A nanobody against a Strongyloides transthyretin-like protein

The surface covered by the nanobody consists of neighbouring strands of the target, an acidic loop containing glycine and proline, and a stretch near the C-terminus. The target is a transthyretin-like family-containing protein from Strongyloides, possibly a single domain of it. Nothing here is measured experimentally: structures and binding effects alike are computational predictions.

Target sequence: MQSIGVRGILKCGNEPASNVHVKLIDEDRGPDSDDLLDSSYTDHDGKFQLSGHAYELTNIDVELHILHDCNNNGKTCQREWLIRIPEKYISQDREPKKFINLGTLNLEVELEQEDKECK

Starting nanobody: QVKLEESGGGSVQAGGSLRLSCAASGHTYRARSMGWFRQVPGKEREGVARIFTRRGDTWYADSVRDRFTISQDNAKNTVYLQMNSLKLEDTAIYYCTLRLSPSSSQKSSIEVWGQGTQVTVSS

Modelled complex:
Amino acid sequence: MQSIGVRGILKCGNEPASNVHVKLIDEDRGPDSDDLLDSSYTDHDGKFQLSGHAYELTNIDVELHILHDCNNNGKTCQREWLIRIPEKYISQDREPKKFINLGTLNLEVELEQEDKECK
Amino acid sequence: QVKLEESGGGSVQAGGSLRLSCAASGHTYRARSMGWFRQVPGKEREGVARIFTRRGDTWYADSVRDRFTISQDNAKNTVYLQMNSLKLEDTAIYYCTLRLSPSSSQKSSIEVWGQGTQVTVSS
């Protein structure tokens, strides 16, 4: 049994980034499927907290996906941030021992290799 | 819709080489990786290799490690499988796959499959 907890605050410039879709994904590097561990939306203050668990014998490979429209100028495809969570924060129990705190992230920043997700 | 177009299969003598290609087109907006599975008739499909298109990370089954190489083009919509030092046991139908990311409505990833291409290794 492996578990992970992640929390943080999202901003777009000086404003909280509310209602931003955040997903916690267990990504498999091999032939097995990827799985959604948790999904939520940031609150009015831009806060989010996600946690999940998996029944895998090998270490899970956890990614936080942030899907947002900060400085997206009304484009139909959303900007997507992919953040890999270090293995040291994975607990060997059903419940995470502590949450990794990502602090405050300003989504105005343009990552050199950020993705897009279109609907 | 996502479309996968495979090419490069065929017959080769043991010890030889083949290069498979797979081009993805259509709505790939949830795709995170592409790869290859193979199937011998009467057996389950098995993973061969995968590349994570954004970062370029790769994975290989132990049976093909050091003999097969997966790569992608600059546009990251075509993947290649270079198969060297081929053995009789590599004979199979090879399927290109594209993995779609999980979502709230689909909590496990989905593999999109190509039509398959036959690889036959003879002595």

Numbering runs sequentially along each chain, without an antibody scheme. At the outset, the binder's CDR3 follows target residues Asp34 to Leu36 and reaches into the loop from Asp28 to Asp32. CDR2 meets that loop and the target's Leu82, Arg84 and Asp115, while CDR1 touches its Glu80 and Cys118. Each variant is built on, and compared with, the working design, the best obtained so far.

1. The interaction between the target and the p.Pro102Ser variant is predicted to be essentially unaffected. In CDR3, proline rests against target Ile25, Asp34, Asp35 and Leu36. Serine gives up this packing, and its backbone hydrogen-bonds to target Lys23. The pose shifts, with binder Arg30 gaining a salt bridge to target Glu80 and binder Lys107 losing its backbone bond to target Leu36. Gains and losses may cancel; proline stays.

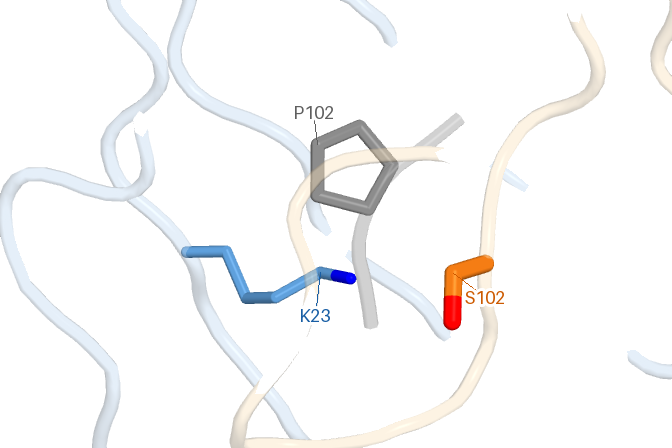
The p.Pro102Ser replacement near target Lys23, with the old binder laid onto the new pose; in all close-ups the old side chain is gray, the new one orange and target residues blue. Throughout, dashed lines are the polar contacts of just the one model drawn; only those that persist from model to model count as bonds in the text.

2. When p.Arg54Ser is modelled, the stability of the complex is about the same. This CDR2 arginine lies against target Leu82, Gln113 and Asp115, bonding to the Gln113 backbone and forming a salt bridge with Asp115. Serine scarcely reaches them. Exposed ion pairs often yield little once the cost of displacing water is paid, which may explain the tolerance. The working design is unchanged.

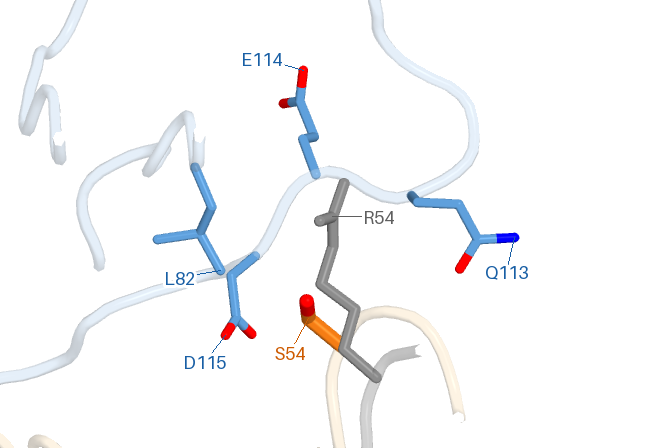
The p.Arg54Ser replacement with target Leu82, Gln113, Glu114 and Asp115.

3. The p.Phe52His change seems to help predicted binding. Phenylalanine in CDR2 packs against target Glu27 and Arg29, whereas histidine hydrogen-bonds to Glu27. A ring that can donate a hydrogen bond plausibly suits a carboxylate neighbour better than a nonpolar one does. Nearby, binder Arg55 gains a salt bridge to target Asp61, although binder Arg54 loses some packing. His52 enters the working design.

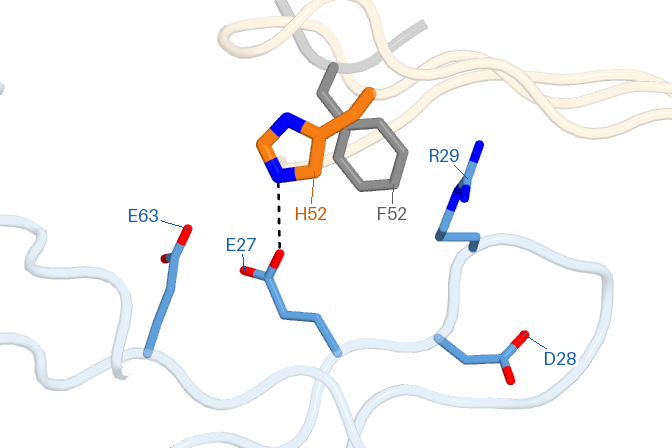
The p.Phe52His replacement with target Glu27, Asp28, Arg29 and Glu63.

4. In the variant combining p.Thr28Ile and p.Thr53Ile, the computed interaction with the target benefits. Neither position, in CDR1 and CDR2 respectively, holds a steady target contact before or after. Binder Arg54 regains its packing on target Gln113, but the contacts do not really explain the gain, and neither replacement can be credited alone. Both are carried forward.

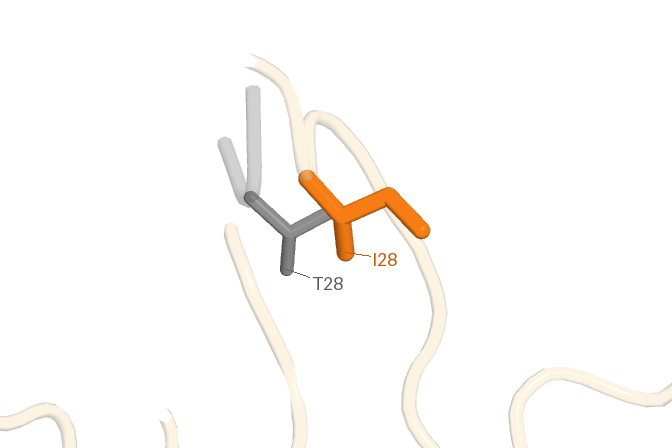
The p.Thr28Ile replacement, with no target residue close enough to be drawn.

5. When p.Ser104Asp is modelled, the complex is stabilized. At this stage the CDR3 serine hydrogen-bonds to target His21 and Ser39, and aspartate keeps the same partners. The likely difference is charge: a carboxylate is a strong acceptor, and target Lys23 lies nearby, although no salt bridge is seen. Asp104 joins the working design.

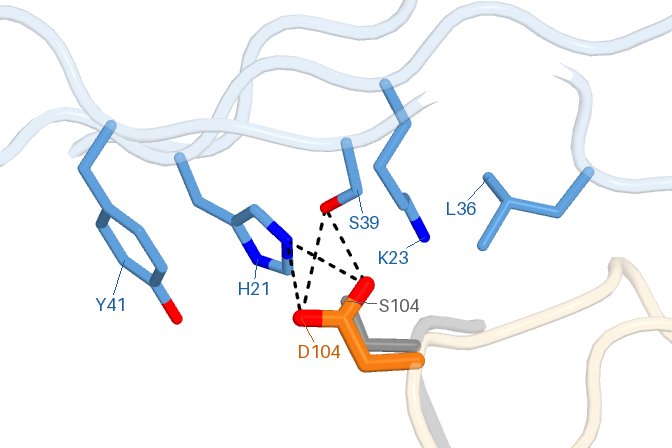
The p.Ser104Asp replacement with target His21, Lys23, Leu36, Ser39 and Tyr41.

6. Together, p.Arg50His and p.Arg54Gly seem to hurt predicted binding. Binder Arg50 by now only grazes target Arg29 and Gly30, and histidine settles against Gly30 and Pro31. Glycine at 54 forfeits the arginine's contacts, apart from brushing target Gln113. Since serine loses much the same contacts without penalty, glycine's flexibility or the histidine may be responsible. Neither CDR2 replacement is kept.

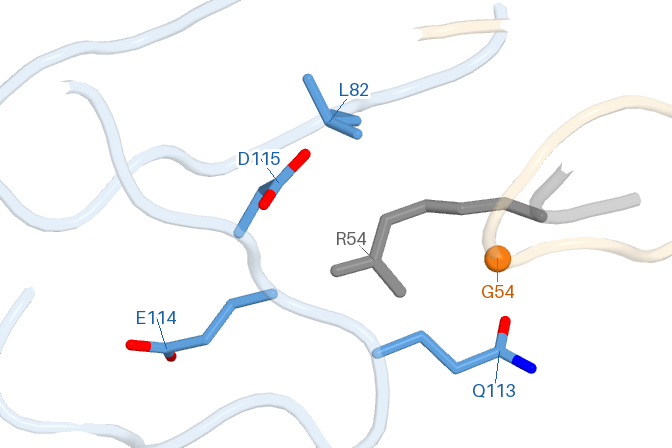
The p.Arg54Gly replacement with target Leu82, Gln113, Glu114 and Asp115.

7. The predicted interaction between the target and the p.Trp59Ile variant suffers greatly. The CDR2 tryptophan spreads across target Arg29, Gly30 and Pro31; isoleucine reaches only Arg29. Glycine leaves the backbone exposed and proline presents a ring, so this turn probably calls for a broad, flat partner, and hydrophobicity alone is insufficient. Trp59 remains.

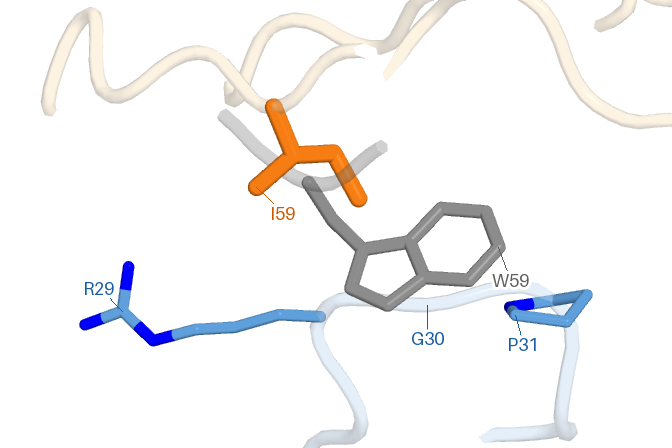
The p.Trp59Ile replacement with target Arg29, Gly30 and Pro31.

8. When p.Lys107Gly is modelled, the complex is practically unaffected. The CDR3 lysine packs against target Leu36 and pairs with it backbone to backbone. Glycine loses the packing but preserves the hydrogen bond, suggesting that the side chain contributes little. With no advantage gained, the working design keeps lysine.

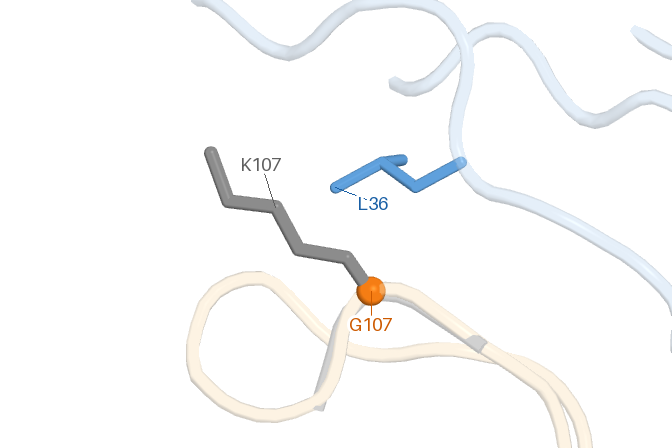
The p.Lys107Gly replacement with target Leu36.

9. The p.Tyr29Trp change seems to do next to nothing for predicted binding. In CDR1, tyrosine lies against target Lys116 and Cys118, and tryptophan against Cys118 alone. Either aromatic ring apparently serves beside the target's C-terminal stretch, and the larger finds no additional partner. Tyrosine is retained.

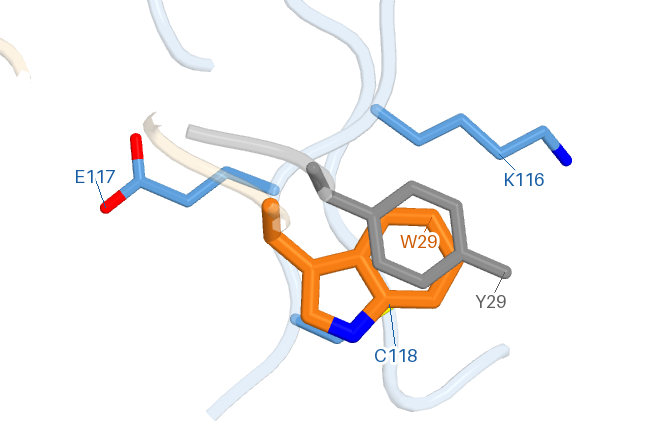
The p.Tyr29Trp replacement with target Lys116, Glu117 and Cys118.

10. With p.Arg99Ser, p.Ser103Gly and p.Ser109Trp combined in CDR3, the computed interaction suffers severely. No reliable pose emerges, so only the former contacts can be described. Binder Arg99 hydrogen-bonds to the backbone of target Asp28, Gly30 and Asp32 and forms a salt bridge with Asp34. Binder Ser109 pairs with the Asp34 backbone, while Ser103 is marginal. Losing the arginine and crowding position 109 are both plausible causes. The variant is set aside.

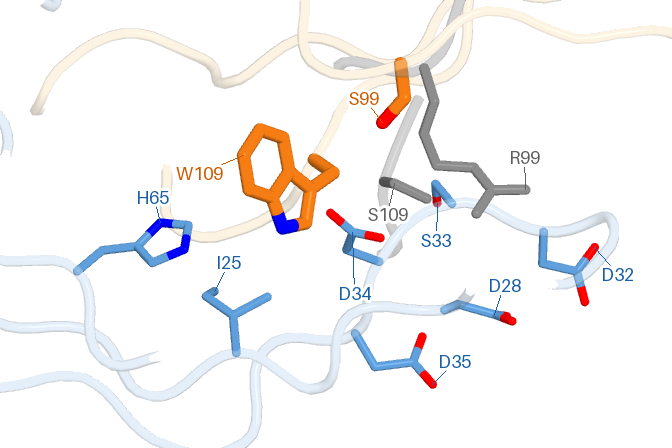
The p.Ser109Trp and p.Arg99Ser replacements with target residues including Asp28, Asp32, Ser33, Asp34 and Asp35.

11. When p.Arg99Gly, p.Asp104Gly and p.Ser108Glu are modelled together, the complex is strongly destabilized, and the binder cannot be placed with confidence. The glycines remove the side chains that hold the target's acidic loop and its His21 and Ser39. Glutamate puts a negative charge where binder Ser108 hydrogen-bonds to target Asp35. Loss of Arg99 is shared with the preceding variant, which suggests its importance without isolating it. None is adopted.

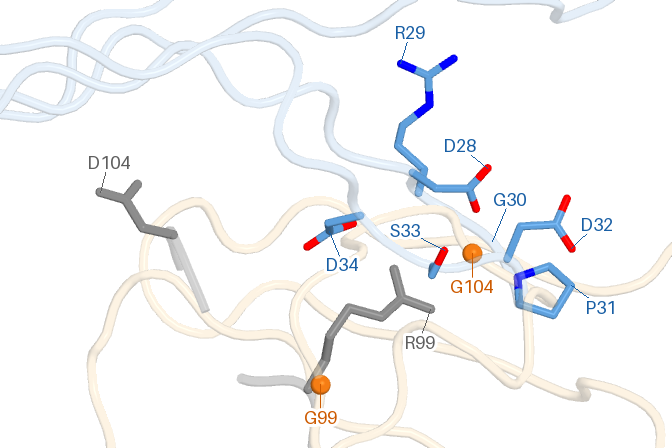
The p.Arg99Gly and p.Asp104Gly replacements, laid onto the earlier design's pose, with target Asp28 through Asp34.

12. The combination of p.Arg32Tyr, p.Asp57Ala and p.Ser108Ile seems to hurt predicted binding badly. In CDR1, Arg32 now packs on target Leu82, while tyrosine finds no lasting contact; binder Tyr29 also leaves target Cys118. Position 57 in CDR2 is at the fringe with either residue. Isoleucine at 108 cannot make serine's hydrogen bond to target Asp35, a plausible but unseparated cause. The working design stands.

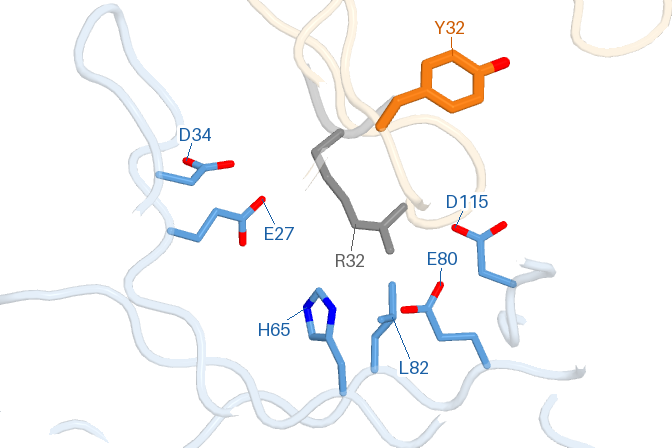
The p.Arg32Tyr replacement with target Glu27, Asp34, His65, Glu80, Leu82 and Asp115.

13. The modelled interaction between the target and the p.Ser109Thr variant suffers greatly. Threonine preserves serine's packing and backbone bonds with target Asp34 and adds packing on Ser33. However, binder Arg99 gains contact with target Pro31 and loses its salt bridge to Asp34. The extra methyl group appears to disturb a closely fitted arrangement, so added contact need not mean a better fit. Ser109 stays.

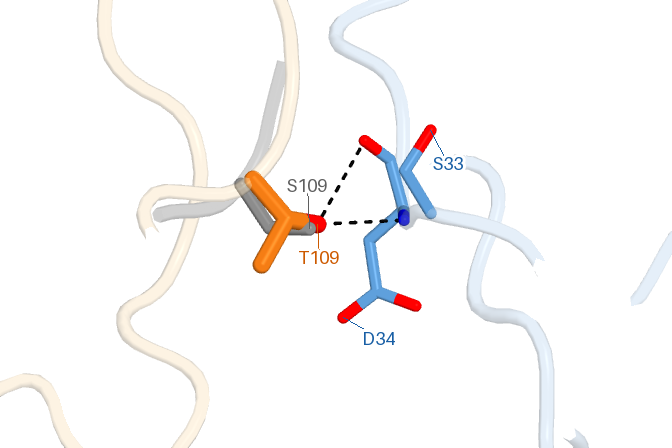
The p.Ser109Thr replacement with target Ser33 and Asp34.

14. When p.Arg32Gln, p.Asp104Glu and p.Ser109Thr are modelled together, the complex is heavily destabilized. Glutamine trades packing on target Leu82 for a hydrogen bond to Glu63. Glutamate keeps the bonds to target His21 and Ser39, and threonine adds contacts with Ser33 and Asp34. These contacts do not explain the loss, and the Arg99 salt bridge is not lost this time. Thr109, unfavorable by itself, is the leading suspect. All are discarded.

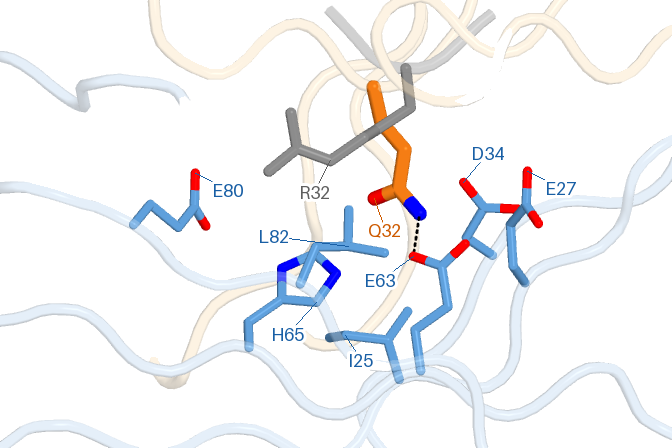
The p.Arg32Gln replacement with target residues including Glu27, Glu63, His65 and Leu82.

15. The p.Trp59Gln change seems to hurt predicted binding severely, leaving no dependable pose. Flexible, polar glutamine presumably cannot reproduce tryptophan's cover of target Arg29, Gly30 and Pro31. Taken with the isoleucine result, this points to a need for the large aromatic face. Tryptophan is kept.

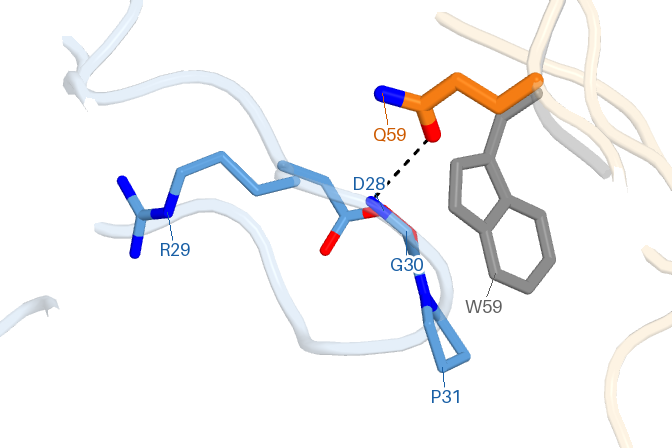
The p.Trp59Gln replacement with target Asp28, Arg29, Gly30 and Pro31.

16. In the variant carrying p.Arg32Ser, p.Arg55Ile and p.Ser108Thr, the predicted interaction benefits. Binder Arg55 forms salt bridges with target Glu27, Asp61 and Glu63 but presses against the like-charged Arg84. Isoleucine gives up the bridges and packs on Leu82 and Arg84, perhaps relieving repulsion. Serine at 32 leaves Leu82 and only brushes target Asp34, while threonine at 108 preserves the hydrogen bond to Asp35. Binder Tyr29 gains packing on target Glu117 and Lys119. Credit cannot be divided, and all three are carried forward.

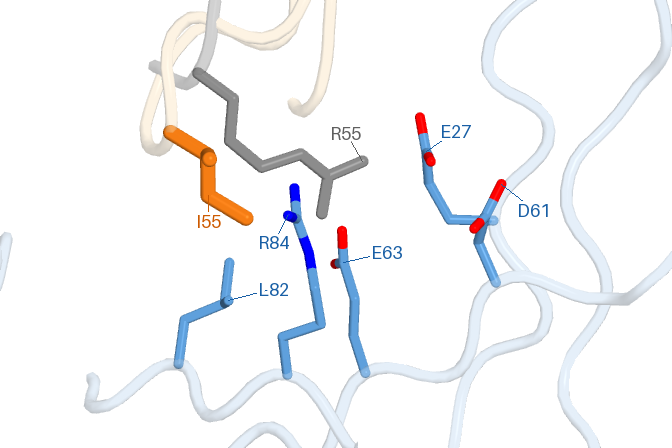
The p.Arg55Ile replacement with target Glu27, Asp61, Glu63, Leu82 and Arg84.

This last variant is the best overall, with a confidently modelled interface and predicted binding far better than at the start. It carries p.Thr28Ile, p.Arg32Ser, p.Phe52His, p.Thr53Ile, p.Arg55Ile, p.Ser104Asp and p.Ser108Thr.

Final nanobody: QVKLEESGGGSVQAGGSLRLSCAASGHIYRASSMGWFRQVPGKEREGVARIHIRIGDTWYADSVRDRFTISQDNAKNTVYLQMNSLKLEDTAIYYCTLRLSPSDSQKTSIEVWGQGTQVTVSS

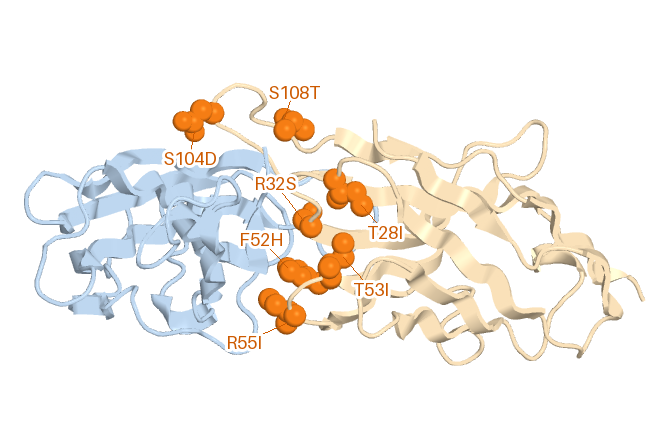
The whole final complex, with the target pale blue, the binder pale orange and side chains that differ from the start as orange spheres.

The predictions favor a binder that holds the target's Asp28 to Asp35 loop closely. Binder position 59 needs tryptophan's broad face over the turn, and position 109 a small serine beside target Asp34. Arginine at 99, bonding to the loop backbone and Asp34, also appears central, although it is never replaced alone.

Around this core, the predictions favor histidine at binder position 52, near target Glu27 and Glu63, and aspartate at 104, facing His21 and Ser39. With less certainty, they favor a hydroxyl at 108 for target Asp35 and a nonpolar residue at 55 against Leu82 and Arg84. Binder positions 29, 54, 102 and 107 each tolerate the single replacement tried. The changes to avoid are shrinking Trp59, enlarging Ser109 and, probably, removing Arg99 or the hydroxyl at 108.